The starting design is a 113-residue nanobody modelled against the bacterial UPF0102 protein H0V09_08110.

Target: MTPDGLCHGARELGNDGESAAALYLESRGFRIAARNLRIGRTEVDLVARKRGTLVFCEVKTRRSARLGLPELAVNARKQQRLLRAAAAYLARHPPAGEVRFDVISVVEDDRGHLRVRHIEGAFRPW

Starting nanobody: DVQLQASGGGSVQAGGSLRLSCVASQNVFRIYVAGWYRQVPGSQRERVALIFGSYTQYAGSVEGRFTISRDNAKNSIYLQMNNLKPEDSAVYYCRANNGRDYWGQGTQVTVSS

Predicted starting complex, target first:
Amino acid sequence: MTPDGLCHGARELGNDGESAAALYLESRGFRIAARNLRIGRTEVDLVARKRGTLVFCEVKTRRSARLGLPELAVNARKQQRLLRAAAAYLARHPPAGEVRFDVISVVEDDRGHLRVRHIEGAFRPW
Amino acid sequence: DVQLQASGGGSVQAGGSLRLSCVASQNVFRIYVAGWYRQVPGSQRERVALIFGSYTQYAGSVEGRFTISRDNAKNSIYLQMNNLKPEDSAVYYCRANNGRDYWGQGTQVTVSS
Repeated sequence: MTPDGLCHGARELGNDGESAAALYLESRGFRIAARNLRIGRTEVDLVARKRGTLVFCEVKTRRSARLGLPELAVNARKQQRLLRAAAAYLARHPPAGEVRFDVISVVEDDRGHLRVRHIEGAFRPW
Repeated sequence: DVQLQASGGGSVQAGGSLRLSCVASQNVFRIYVAGWYRQVPGSQRERVALIFGSYTQYAGSVEGRFTISRDNAKNSIYLQMNNLKPEDSAVYYCRANNGRDYWGQGTQVTVSS
């Protein structure tokens, strides 16, 4: 039920989107290790871990009534930036297991409900 | 542009060891995803090992026998292959990825019974 925790009258969709993604991940057994992690000029929206798997998450938030469906692919420029940030994070935080890059799509539907879609392994640089 | 050159292949009897090397034209292995892949003719290329920051991963079939390592001063990664088996025979390729793929030329590993 946490991913369906609706935010009636939400004003800050971006903040609500990240919070919804974090709650979604926690409901799936992840622990949030970092939010809005800044490394140089790059930022990782969420870093989460579960049973030794470490996940770097990009959160994409949109209102369906304003735009078409969000682009779920991570383009090459964004991948480069995420990989640089992840490499720096891993230098200080050795993972216990696998490392993965995910996208979490948060779309506010016409009824004001936040719908969360989790794309595991949205790009695989290996 | 990044160029990768793999070497160290050869013929060895089962149970033997080999060490592969991959040298990059630039200092990329500190921050790029790097790895070793292998291919037998007629099959898809399979990942053998990867290294990324402090993270390493191995194919289940080679875990405990192969070790990937990196030497940033030499712009190199290595694959130490111990207790080699005939099924390890393949062309081995190194790869570096930063959102764009770079592949080395293959080096042949042949393991005889």

No experiments were used, so both structures and binding effects are computational predictions. Numbering is sequential along each chain, rather than by an antibody scheme.

The nanobody gathers around the target's last residue, Trp126, using Val33 of CDR1, framework Arg47, Leu50, Phe52 and Tyr55 of CDR2, and Arg95 of CDR3. Its Ile31, Phe52 and Asn98 also lie against a target helix bearing Gln80, Leu83, Ala87 and Leu90. Each round makes replacements in the incumbent, the best nanobody so far, and is compared with it.

## Round 1: Asn97His and Gly99Ser

In CDR3, Asn97 rests on target Pro125, while Gly99 grazes target Ala76, Gln79, Gln80 and Leu83. With both replaced, the nanobody is predicted to bind more loosely. No reliable pose emerges. Added bulk may crowd the loop, but either change could be responsible.

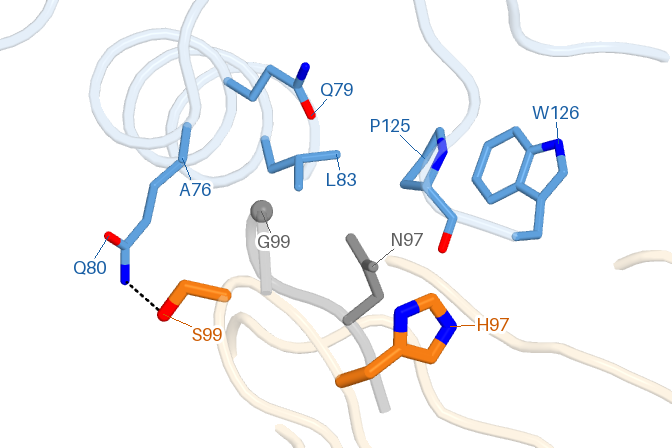
Asn97His and Gly99Ser near target Gln80, Leu83 and Pro125, with old side chains gray, new ones orange and target residues blue. These views use one predicted model apiece and draw its polar contacts as dashes; the text follows the consensus of the predictions, so the two can differ.

## Round 2: Gln57Phe

Gln57 in CDR2 only brushes target Glu98. The binding outlook for Gln57Phe is strongly negative, and the model cannot place the variant with confidence. A large ring may suit this acidic edge poorly, though so faint a contact hardly explains the loss.

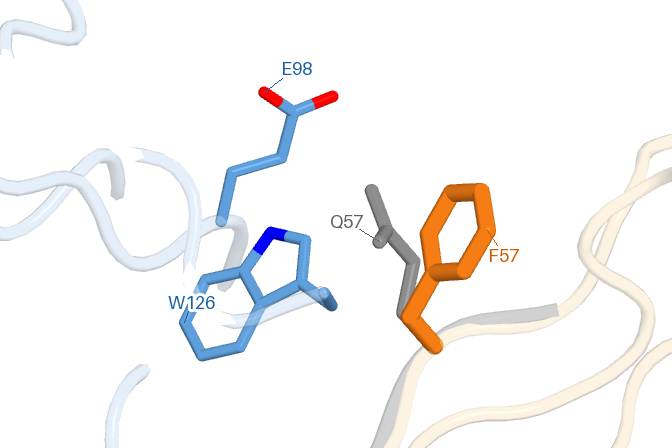
Gln57Phe laid onto the earlier pose, with target Glu98 and Trp126.

## Round 3: Leu50Met

Leu50 in CDR2 lies against target Trp126. Replacing it with methionine increases predicted affinity, and this becomes the incumbent. Met50 keeps the same partner; its flexible, unbranched chain perhaps fits the indole ring more comfortably.

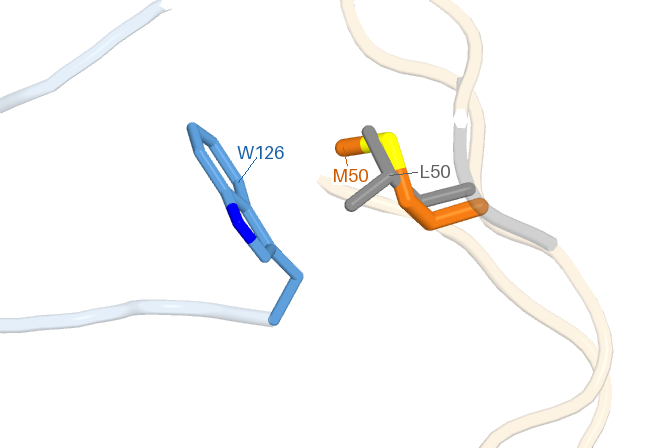
Leu50Met beside target Trp126.

## Round 4: Tyr55Arg and Gly99Asp

Tyr55 in CDR2 touches target Pro95, Glu98, Val99 and Trp126, and hydrogen-bonds to the Val99 backbone. The nanobody's Gly99 skims the target helix. In the prediction, the double mutant looks like a big step backward and has no dependable pose. Losing the well-connected ring is a plausible cause, but so is putting a charge at 99.

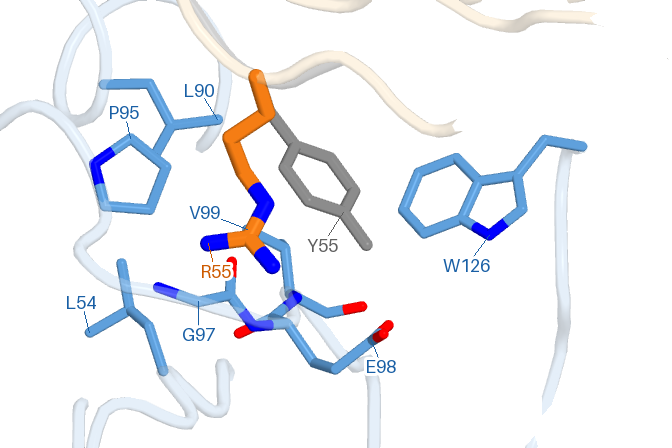
Tyr55Arg laid onto the earlier pose, with target Pro95, Glu98, Val99 and Trp126.

## Round 5: Val33Ile and Gly99Lys

Val33 in CDR1 sits on target Pro125 and Trp126, and Gly99 lightly touches target Ala76, Gln79 and Leu83. This pair is predicted to bind far more loosely, with no trustworthy placement. Both replacements enlarge a small residue, so crowding at either site is possible.

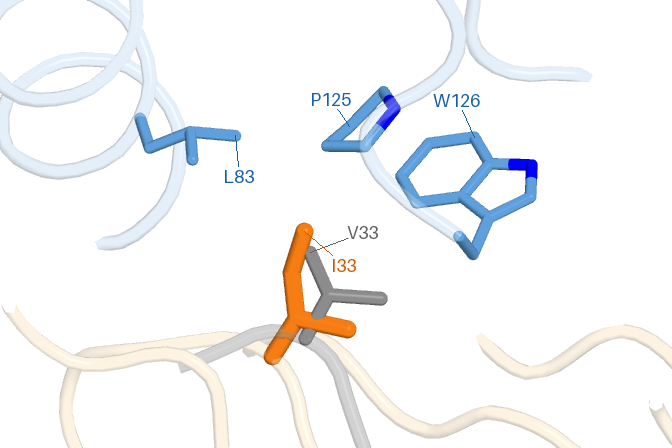
Val33Ile near target Leu83, Pro125 and Trp126.

## Round 6: Ser54Gly

Ser54 in CDR2 hydrogen-bonds to the backbone of target Leu90 and leans on Pro94. The outlook for Ser54Gly is likely neutral, so the incumbent stays. Gly54 just grazes target Leu90 and Pro95, and the nanobody's Arg47 loses a hydrogen bond to the Trp126 backbone. Apparently neither bond is essential.

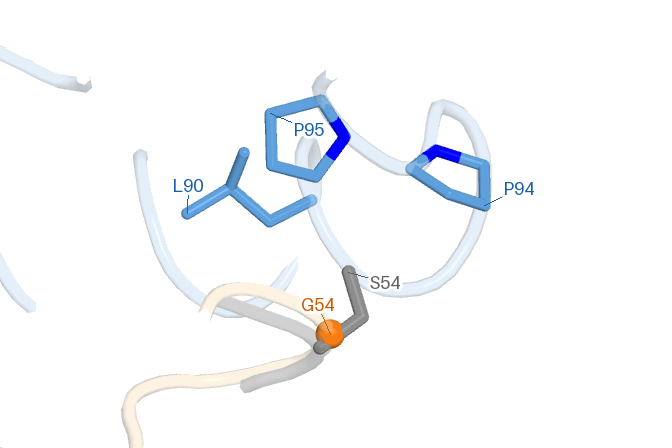
Ser54Gly near target Leu90, Pro94 and Pro95.

## Round 7: Phe52Gly

Phe52 in CDR2 bridges target Trp126 and the helix residues Leu83, Ala86, Ala87 and Leu90. Removing its side chain sharply decreases predicted affinity. The pose becomes uncertain, probably because nothing fills this central hydrophobic space.

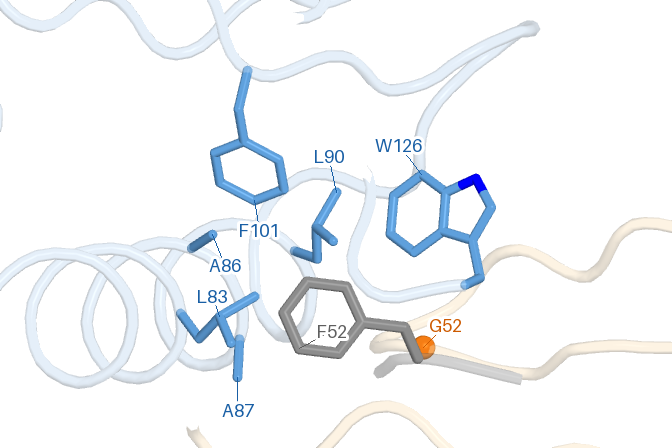
Phe52Gly laid onto the earlier pose, with target Leu83, Ala87, Leu90 and Trp126.

## Round 8: Arg95Met

In this incumbent, Arg95 of CDR3 makes only glancing contact with target Pro125 and Trp126. Arg95Met looks like a major setback in the model, which finds no convincing pose. Those light contacts explain little, though the arginine's charge may complement the target's chain end.

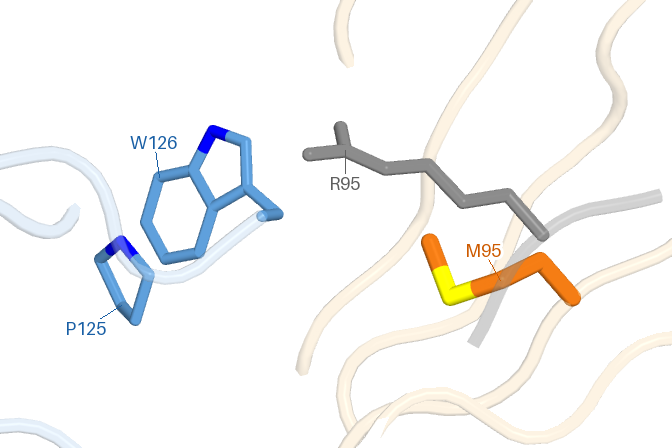
Arg95Met beside target Pro125 and Trp126.

## Round 9: Val33Thr

Val33, resting on target Pro125 and Trp126, becomes the similarly shaped threonine. The variant is expected to bind much more loosely and cannot be placed reliably. Trading a methyl for a hydroxyl likely buries a polar group against nonpolar rings.

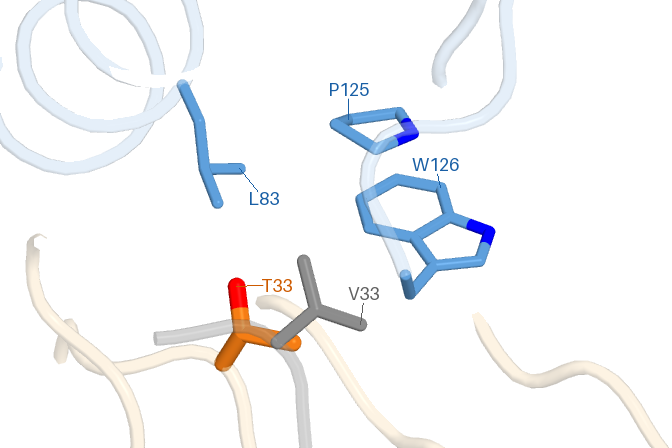
Val33Thr near target Leu83, Pro125 and Trp126.

## Round 10: Ser54Asp

Ser54, bonded to the target's Leu90 backbone and touching Pro94, becomes aspartate. The binding outlook is likely negative. Asp54 holds no lasting contact, although the nanobody's Tyr55 gains a hydrogen bond to the backbone of target Gly97. A larger, charged group probably sits poorly beside the helix's carbonyl oxygens.

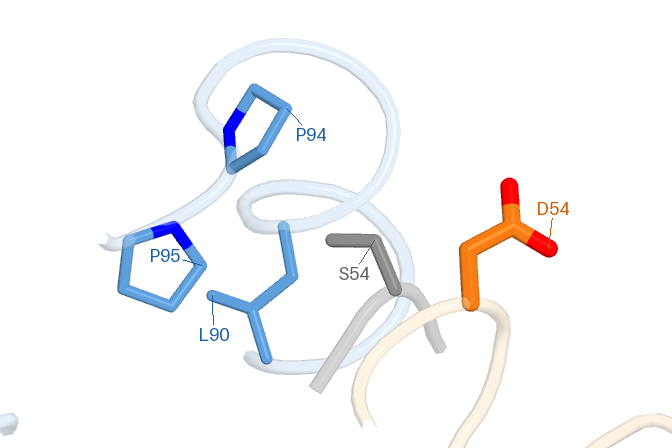
Ser54Asp near target Leu90, Pro94 and Pro95.

## Round 11: Met50Asn and Phe52Leu

Met50 touches target Trp126, and Phe52 spans that ring and the helix from Leu83 to Leu90. Together the replacements raise predicted affinity, and both are carried forward.

Asn50 stays on Trp126, while Leu52 meets target Ala87, Leu90 and Trp126. Elsewhere in the nanobody, Val33 gains target Leu83, Tyr55 gains Leu90 and Gln57 gains Trp126, though Arg47 loses its bond to the Trp126 backbone. Smaller side chains may let their neighbours settle closer, but neither replacement can be credited alone.

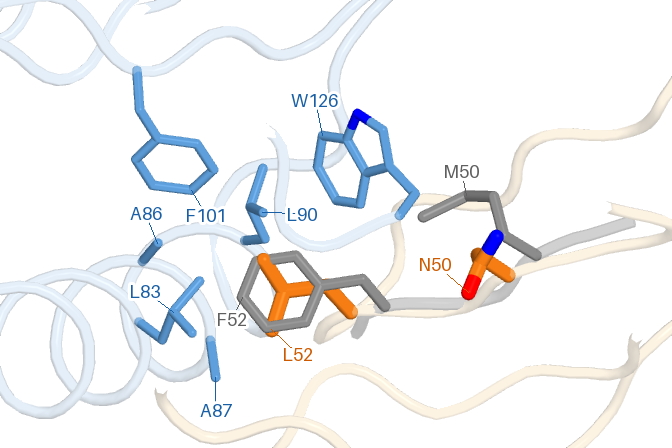
Phe52Leu and Met50Asn with target Leu83, Ala87, Leu90 and Trp126.

## Round 12: Ser54Ile

Ser54 still bonds to the target's Leu90 backbone and touches Pro94. Computationally, Ser54Ile looks like a long step backward. Ile54 lies on target Ala91 instead. Since glycine was tolerated, bulk is a likelier cause than the missing hydrogen bond.

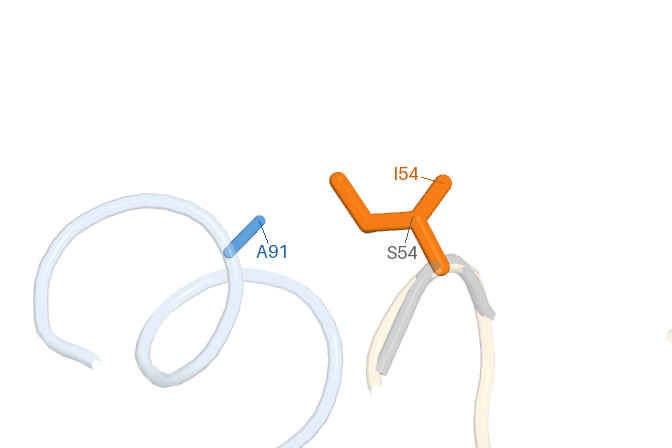
Ser54Ile by target Ala91, with the old binder laid onto the new pose.

## Round 13: Asn98Val

Asn98 in CDR3 skims target Ala76, Gln79, Gln80 and Leu83. With valine here, the nanobody is predicted to bind more loosely. Val98 brushes much the same surface, minus Gln79, so the contacts say little. A branched, nonpolar residue may suit this loop less well.

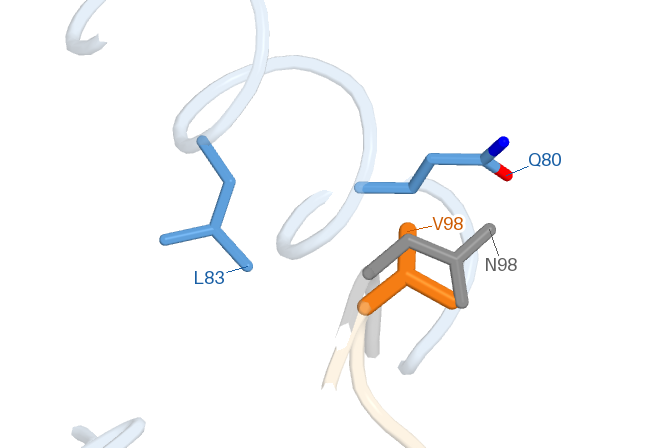
Asn98Val near target Gln80 and Leu83.

## Round 14: Arg95Ile

Arg95 now hydrogen-bonds to the backbone of target Pro125. The outlook for Arg95Ile is decidedly negative. Ile95 makes no persistent contact. Taken with the methionine result, this suggests that a nonpolar chain cannot stand in for arginine's charged, hydrogen-bonding tip.

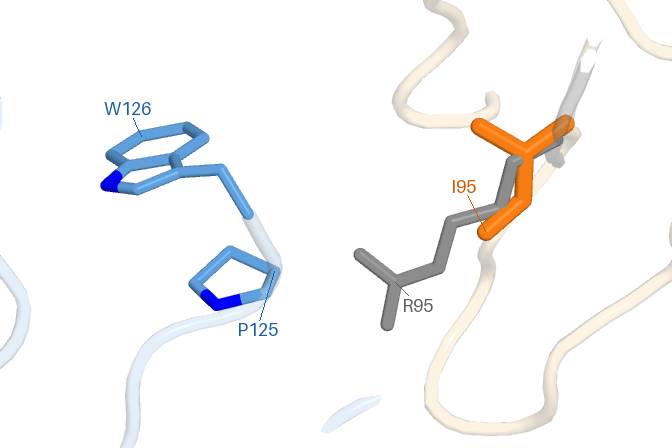
Arg95Ile beside target Pro125 and Trp126.

## Round 15: Ile31Asp

Ile31 in CDR1 lies against target Arg84 in the incumbent. Replacing it with aspartate increases predicted affinity, and the change is kept. Asp31 also rests on Arg84. Attraction between opposite charges is the natural inference, although the model shows no explicit salt bridge.

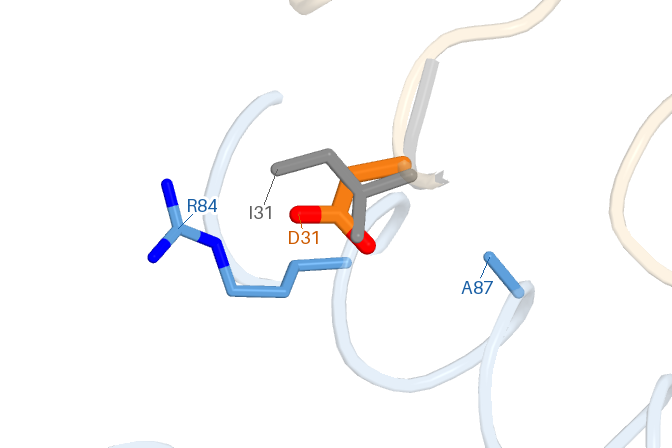
Ile31Asp near target Arg84 and Ala87.

## Round 16: Asn97Arg

Asn97, resting on target Pro125, becomes arginine. In the model, this looks like a step backward. Arg97 keeps that contact, but the nanobody's Arg95 loses its hydrogen bond to the Pro125 backbone. The larger side chain may disturb its neighbour.

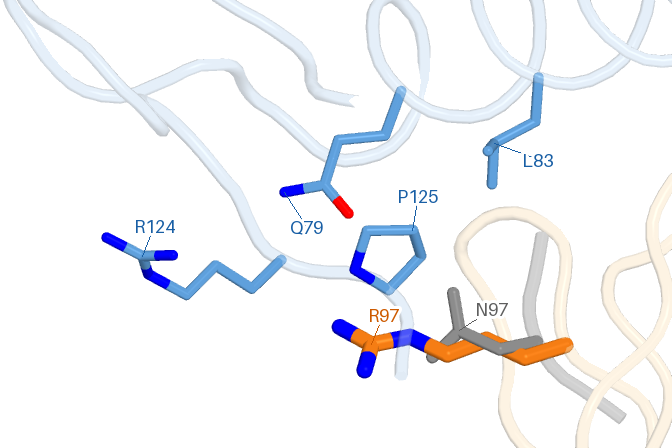
Asn97Arg with target Gln79, Leu83, Arg124 and Pro125.

## Round 17: Ser54Phe

Ser54, hydrogen-bonded to the target's Leu90 backbone, becomes phenylalanine. The variant is predicted to bind far more loosely. Like isoleucine, Phe54 lands on target Ala91, again suggesting too little room at the end of the helix.

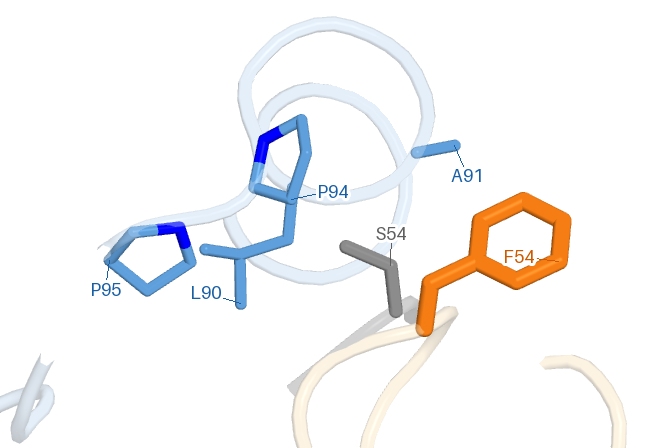
Ser54Phe with target Leu90, Ala91, Pro94 and Pro95.

## Round 18: Val33Phe and Asn50Leu

Val33 touches target Leu83, Pro125 and Trp126, while Asn50 touches Trp126. The binding outlook for the pair is strongly negative.

Phe33 keeps Pro125 and Trp126 but loses Leu83, and Leu50 stays on Trp126. The nanobody's Tyr32 picks up Leu83, and its Tyr37 and Arg47 bond to the Trp126 backbone. However, its Tyr55 leaves target Glu98 and Trp126, and Gln57 also leaves Trp126. The combined bulk may shift the tryptophan away from these CDR2 residues, a loss the new bonds apparently do not repay.

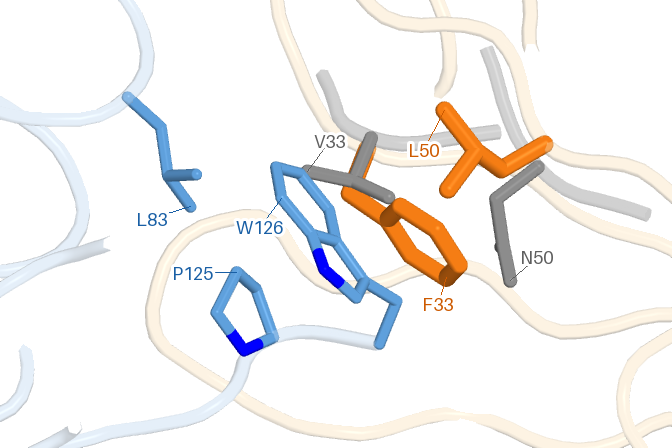
Val33Phe and Asn50Leu with target Leu83, Pro125 and Trp126.

## Round 19: Val28Ile

Val28 in CDR1 has no consistent contact with the target. Val28Ile increases predicted affinity and becomes the incumbent. Ile28 makes no lasting contact either, so the interface does not explain the gain; an effect on loop shape is only a guess.

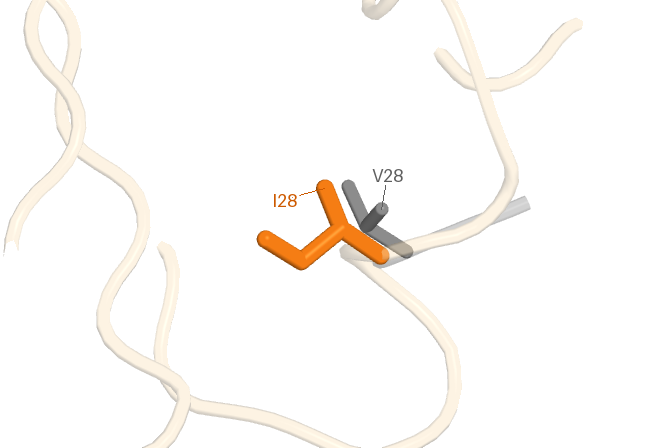
Val28Ile, with no target residue close enough to be drawn.

## What the target wants

The best design overall carries Val28Ile, Ile31Asp, Leu50Asn (by way of methionine) and Phe52Leu. It is predicted to bind far better than the start, with a confidently modelled interface.

Final nanobody: DVQLQASGGGSVQAGGSLRLSCVASQNIFRDYVAGWYRQVPGSQRERVANILGSYTQYAGSVEGRFTISRDNAKNSIYLQMNNLKPEDSAVYYCRANNGRDYWGQGTQVTVSS

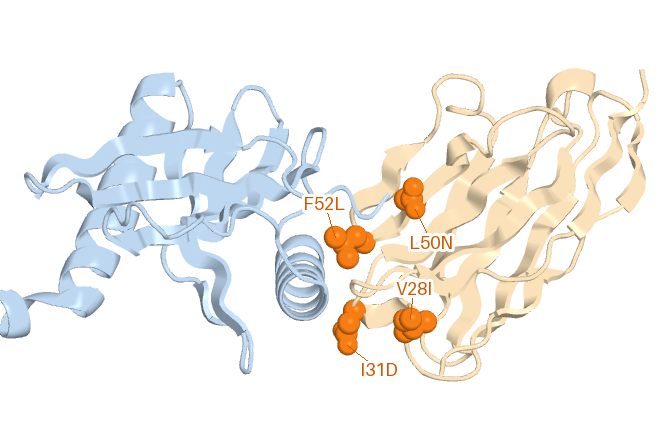
The final complex, with the target pale blue, the binder pale orange and side chains that differ from the start as orange spheres.

The predictions favor a snug enclosure for target Trp126, formed by the nanobody's Val33, Asn50, Leu52, Tyr55 and Gln57. Position 52 appears to need a hydrophobic side chain that also reaches target Ala87 and Leu90, with leucine doing well when paired with Asn50. Position 33 does best small and nonpolar. Tyr55 extends the interface to target Pro95, Glu98 and Val99, hydrogen-bonding to Glu98, though it was never replaced alone.

Around this core, the predictions favor polar partners: Arg95 and Asn97 bonding to the target's Pro125 backbone, and an acidic residue at 31 facing target Arg84, to which the nanobody's Tyr32 also hydrogen-bonds. Position 54 is best kept small, as serine or glycine.

They disfavor bulk or negative charge at 54, a hydroxyl at 33, an empty position 52, nonpolar replacements at 57, 95 or 98, and arginine at 97. Enlarging the nanobody's Val33 or Gly99 also fared badly, but always alongside another replacement, so those warnings are less certain.